Nanobody variants against 4-carboxymuconolactone decarboxylase

The target is 4-carboxymuconolactone decarboxylase from Bacillota.

Target sequence: MANGRYEQGLKVLKELNGSEDFPPLEAIRSFYPAFADFIVSNGFADVYTRPGLDVKQRELVTLSSLITQGAADQLDFHIHAALNVGLSPTEIVELVLHCSAYVGFPKAIAALGVVMRIFKERGVQI

Starting nanobody, numbered sequentially along the chain: EVQLVESGGGLVQTGDSLRLSCAASGSDIGDLWTAWFRQAPGKQRELVARVNPEGEIKYADFAKVRFTISRDTAKQTVYLQMSSLRPEDTAVYYCAVWKGWARYWGQGTQVTVSS

Modelled complex:
Amino acid sequence: MANGRYEQGLKVLKELNGSEDFPPLEAIRSFYPAFADFIVSNGFADVYTRPGLDVKQRELVTLSSLITQGAADQLDFHIHAALNVGLSPTEIVELVLHCSAYVGFPKAIAALGVVMRIFKERGVQI
Amino acid sequence: EVQLVESGGGLVQTGDSLRLSCAASGSDIGDLWTAWFRQAPGKQRELVARVNPEGEIKYADFAKVRFTISRDTAKQTVYLQMSSLRPEDTAVYYCAVWKGWARYWGQGTQVTVSS
């Protein structure tokens, strides 16, 4: 049962990340294994596998929160994750636009900068 | 923001060697996880090799014998030395770095290996 949560969390992480290889988690695990286990079991498994919201809806909530916080490296990860789970480029840009009304243009423009870079890197067209 | 520019790709023949370069700017690559990936048409991007800040290296199984990743922190450049190239190595090769949870990619360089 406990192993099942961790394994579910790794499956969620692979889906969001697009591959099993994720150096940032390996760096955390090397430094403090319990923190990495908590991220996987609680952050990915316990939350993302719940019914009521699908993974696309969960990514919209996560992105909105990260834009509000100004957490750019986490935002980078989750913009990739949003694309990987099937959010359209238009949906992601509209989310950033929508957030401007609630967090202001400085944070929304910072978030748009991350979106623009990732879309260029991935060859994404709107 | 980290920017990456790959170079050194081209059309080569089976058995040839090729050295790919990735020029980095915007951060010190000595402090970052750095990697080479490749993507063949219709396939997912796959790890070729990576190096952590301490210099520890991991290779994909197909790359262990024939490819060598290295870095020159003075030049802020990551290299992939490829030898004994085969047609299945044909792909766009991408340089990548992680800064925290953020992942930065270059535009890629095409490697085509003819039989």

All structures and binding changes here are computed, not measured, and reflect how a prediction model judges each mutant's interface.

1. Predicted binding strength for the R103→I mutant is higher than for the reference, meaning the best design so far, here the starting nanobody. In the binder's CDR3, R103 hydrogen-bonds to the side chain and backbone of target N17, while its own backbone bonds to target D76. Isoleucine gives up N17 but keeps the D76 bond, adds a backbone bond to target R117 and packs against target H80. A compact nonpolar group may seat this stretch of backbone better than a long, charged one. The mutant becomes the reference.

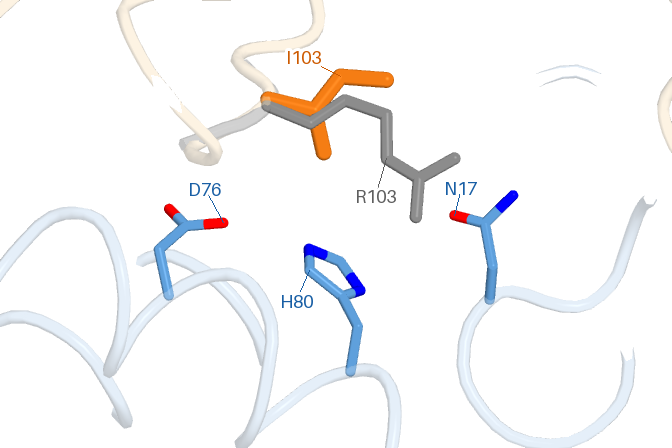
R103→I beside target N17, D76 and H80, with the old side chain in gray, the new one in orange and target residues in blue. In every panel, a dashed line is a polar contact in that particular model; the text follows the consensus of the predictions, so the two can differ.

2. When W101→A is introduced, the modelled complex is far weaker. Binder W101, in CDR3, nestles among target F22, P24, I28, I39, F44, Q74 and F77, a largely hydrophobic pocket. With alanine, the model cannot place the nanobody reliably. A methyl group would leave most of that pocket empty, which suggests that the tryptophan anchors the complex. W101 stays.

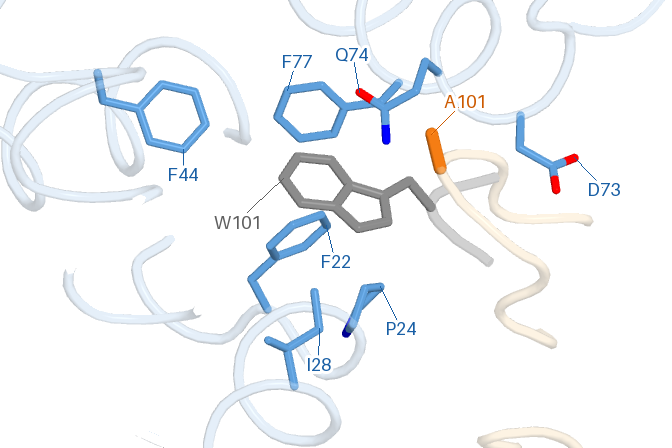
W101→A, laid onto the earlier design's pose, with target F22, P24, I28, F44, D73, Q74 and F77.

3. Modelling W33→H suggests essentially unchanged binding to the target. In CDR1, binder W33 rests against target P23 and E26, whereas histidine reaches only P23. Flat aromatic rings stack well on proline, and the smaller ring apparently preserves enough of that interaction to do without the E26 contact. The reference keeps W33.

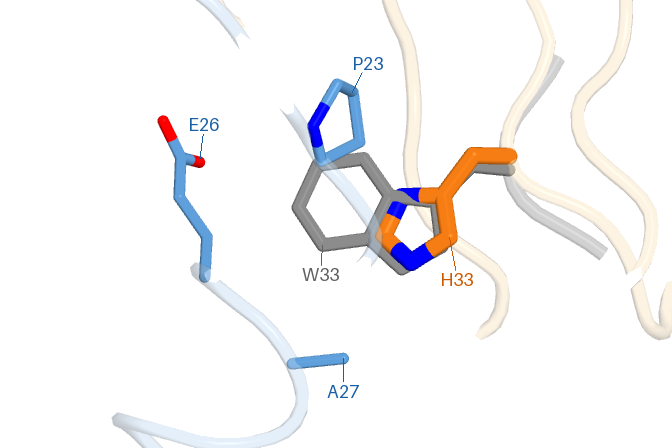
W33→H with target P23, E26 and A27.

4. Consider W33→K. Relative to the reference, the predicted affinity is lowered. Lysine touches target P23 and picks up A27, but loses the packing on E26 and forms no salt bridge with it, despite their opposite charges. Since histidine also loses E26 at no evident cost, the likelier problem is the replacement of a rigid ring by a flexible chain. The edit is dropped.

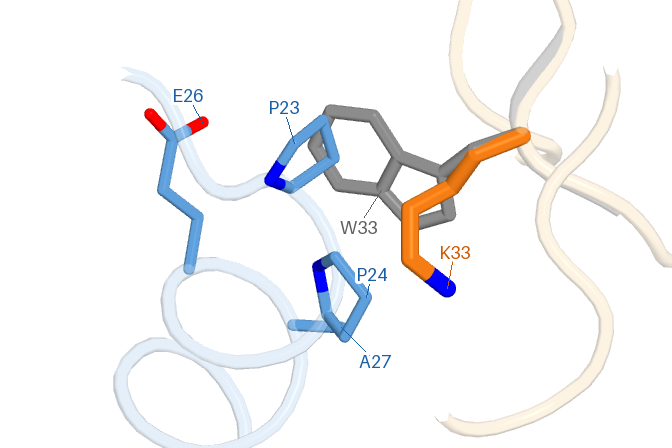
W33→K with target P23, P24, E26 and A27.

5. Computed binding strength for the G100→A mutant is about level with the reference. Binder G100, in CDR3, only grazes target P24 and D73, and the added methyl group settles against D73. There is evidently room for a small side chain here, but this contact alone brings no clear benefit. Glycine is retained.

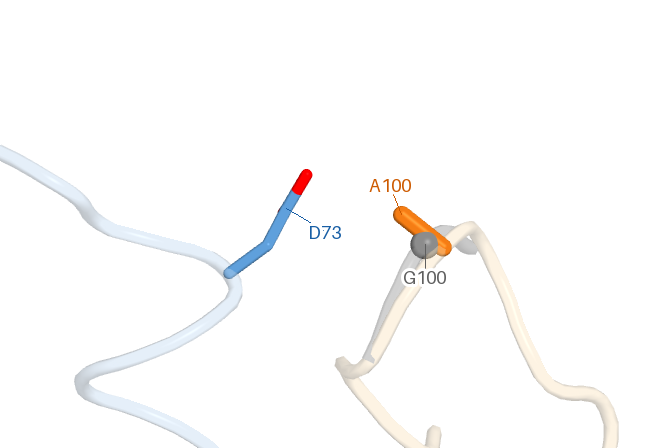
G100→A with target D73.

6. When A102→L is introduced, the predicted complex is much weaker. Binder A102 follows the anchoring tryptophan in CDR3 and lies against target D73 and D76. The leucine mutant has no dependable binding pose, so its contacts cannot be read. Plausibly the loop runs too close to the target for a larger side chain, and the two aspartates would be poor neighbours for a bulky hydrophobic group. A102 stays.

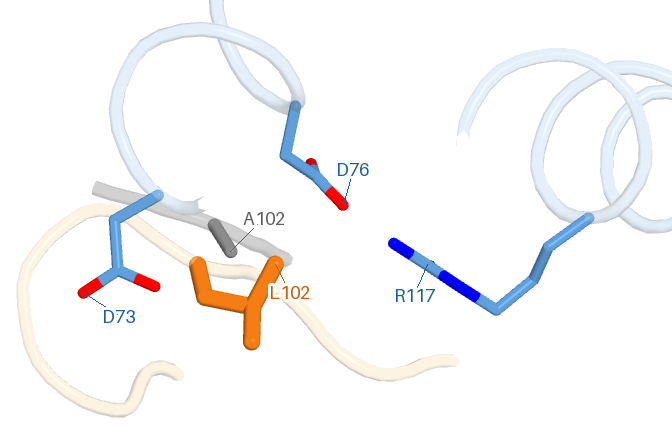
A102→L with target D73, D76 and R117.

7. Modelling W33→Y suggests better binding to the target. Tyrosine keeps the tryptophan's packing on target P23 and E26, extends it to A27 and forms a hydrogen bond to E26. It thus offers the ring that lysine lacks, together with a hydroxyl suited to a carboxylate partner. Lysine also reaches A27, so the ring and hydrogen bond together are the more likely source of the gain. The reference now carries Y33 and I103.

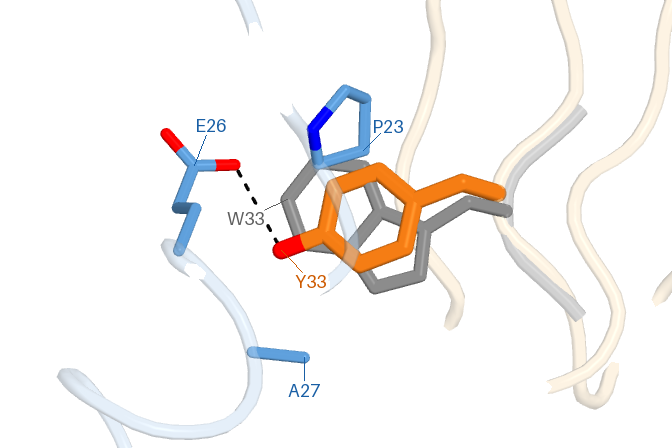
W33→Y with target P23, E26 and A27.

8. Consider W101→Y. Relative to the reference, the expected affinity is sharply lowered. The tryptophan's extensive packing in the pocket lined by target F22, I28, F44 and F77 gives way to a complex that the model cannot settle on. Aromatic character alone therefore seems insufficient. Tyrosine has a smaller ring system and would bring a polar hydroxyl into mostly nonpolar surroundings. The edit is not kept.

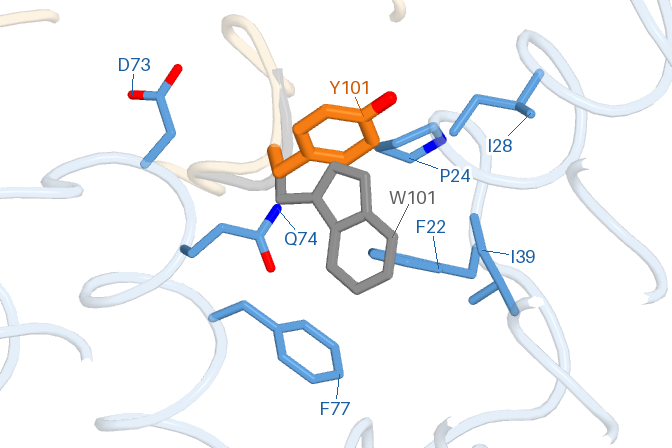
W101→Y with target F22, P24, I28, I39, D73, Q74 and F77.

9. Predicted binding strength for the Y104→V mutant is lower than for the reference. Binder Y104, at the end of CDR3, lies against target R117, while valine makes no consistent contact with the target. The effect spreads: binder I103 loses its backbone bond to D76 and its packing on H80, and binder R50 no longer packs against target D21. The tyrosine ring, a good partner for arginine, may help hold the neighbouring residues in place. Y104 stays.

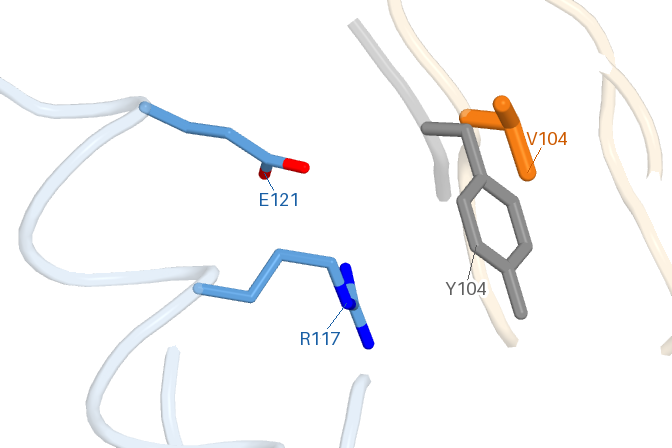
Y104→V with target R117 and E121.

10. When Y104→K is introduced, the computed complex is far weaker. The ring that covers target R117 is gone, and no convincing pose emerges. Like valine, lysine offers no aromatic face to the arginine. It would also put one positive charge beside another, which may explain the heavier penalty. The reference is unchanged.

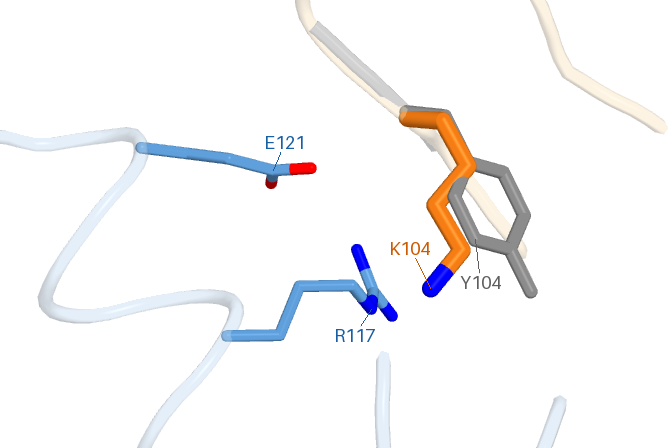
Y104→K, laid onto the earlier design's pose, with target R117 and E121.

11. Modelling I103→F suggests much poorer binding to the target. Phenylalanine retains the isoleucine's backbone bonds to target D76 and R117 and still packs against H80. The one loss is nearby, where the backbone of binder framework residue W105 no longer bonds to target E121. The larger ring may displace the end of the loop, though the contacts do not account for so large a drop. I103 is kept.

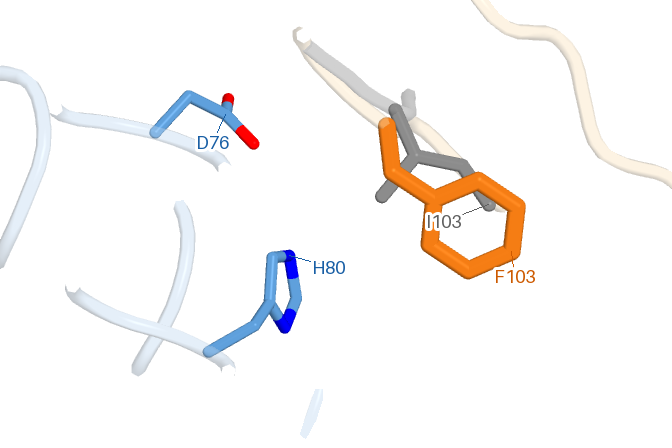
I103→F with target D76 and H80.

12. Consider W98→F. Relative to the reference, the predicted affinity is greatly lowered. Binder W98, in CDR3, packs against target P23 and P24. Phenylalanine keeps both and adds F22, and binder framework residue L47 gains a contact with target D21. However, binder Y33 loses its hydrogen bond to target E26, and R50 in CDR2 loses both its salt bridge and its packing with D21. The larger tryptophan may position this target segment for those polar interactions, which the added packing does not seem to replace. W98 stays.

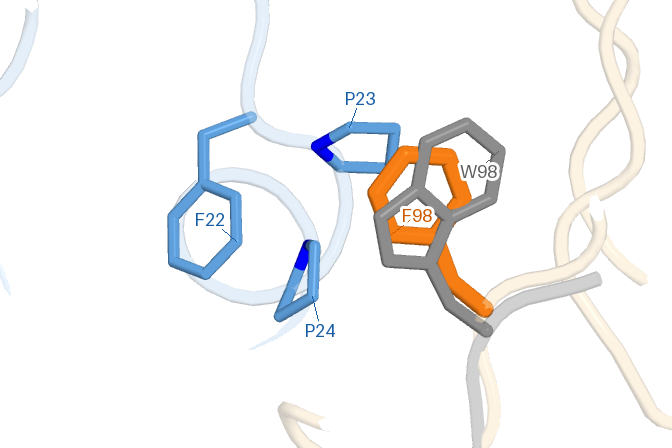
W98→F with target F22, P23 and P24.

13. Predicted binding strength for the W101→S mutant is far lower than for the reference. Serine hydrogen-bonds to target Q74 and to the backbone of D73, but the tryptophan's hydrophobic packing disappears. Binder Y33 also loses its bond to E26 and its contact with A27. Together with alanine and tyrosine, this result suggests that the pocket needs the size and shape of an indole ring, for which polar bonds are no substitute. The edit is dropped.

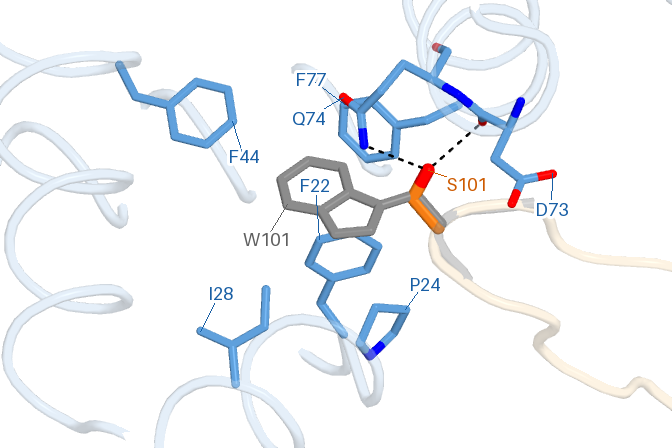
W101→S with target F22, P24, I28, F44, D73, Q74 and F77.

14. When G100→S is introduced, the modelled complex is tighter. Serine packs against target D73, which glycine only brushes, while binder R50 gives up its packing on target D21. Alanine makes the same D73 contact without a gain, although in a design that still has W33. A hydroxyl may suit the aspartate's polar surroundings better, but no new hydrogen bond appears, and the contacts leave the improvement unexplained. S100 joins Y33 and I103 in the reference.

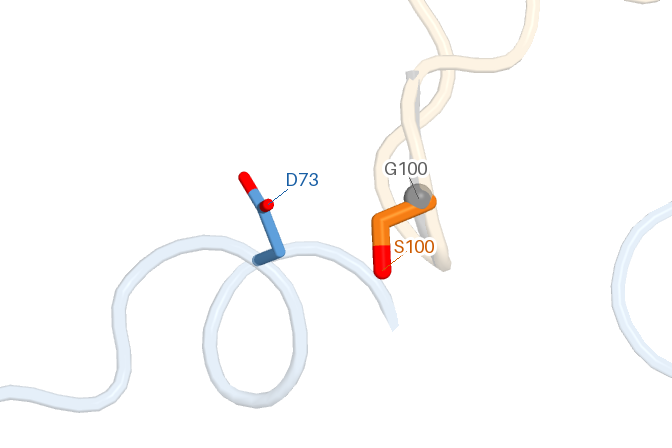
G100→S with target D73.

15. Modelling I103→L suggests far poorer binding to the target. Leucine keeps the backbone bond to target D76 but loses the one to R117, along with the packing on H80. The two side chains are isomers, so shape is the likely cause. Isoleucine branches next to the backbone, unlike leucine, phenylalanine or arginine, and may both favor an extended conformation and fit against H80. I103 is retained.

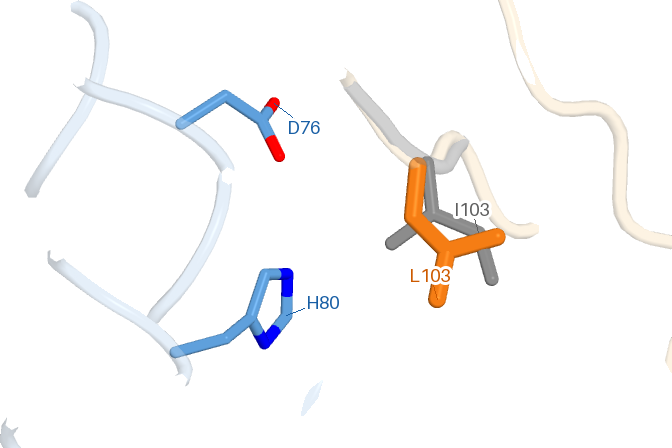
I103→L with target D76 and H80.

The best design overall is mutant 14, which combines W33→Y, G100→S and R103→I. Its interface is modelled with confidence, and it is predicted to bind far better than the starting nanobody.

Final sequence: EVQLVESGGGLVQTGDSLRLSCAASGSDIGDLYTAWFRQAPGKQRELVARVNPEGEIKYADFAKVRFTISRDTAKQTVYLQMSSLRPEDTAVYYCAVWKSWAIYWGQGTQVTVSS

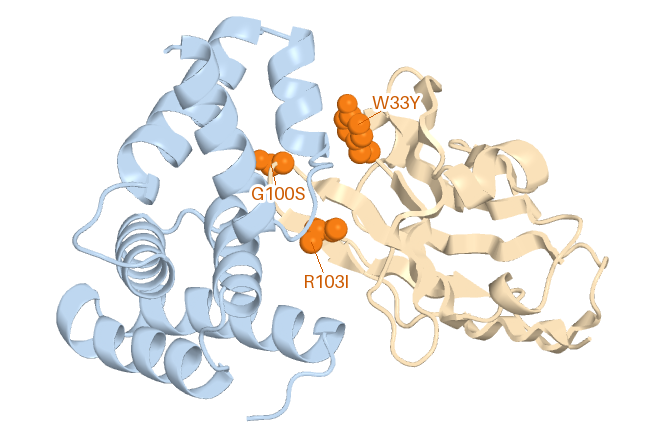
The whole final complex, with the target in pale blue, the binder in pale orange and the side chains that differ from the start as orange spheres.

The predictions favor a binder whose CDR3 carries most of the interface. Tryptophan at 101 fills the target's hydrophobic pocket, and tryptophan at 98 covers target P23 and P24. Small residues flank W101, with serine at 100 against target D73 and alanine at 102 against D73 and D76. Isoleucine at 103 packs on target H80 while its backbone bonds to D76 and R117, and tyrosine at 104 lies against R117.

Outside CDR3, the predictions favor an aromatic ring at binder position 33, preferably tyrosine, which can bond to target E26. The final model also has salt bridges from binder R50 to target D21 and E26, from binder K58 to D21 and from binder E1 to R117, and binder W105 contacts target E121, though none of these binder positions is tested by an edit.

The changes to avoid, according to the predictions, are smaller side chains at 98 or 101, bulk at 102, lysine at 33 and loss of the ring at 104, especially for a positive charge. Even seemingly conservative swaps, such as leucine for I103 or phenylalanine for W98, are predicted to be costly on this target.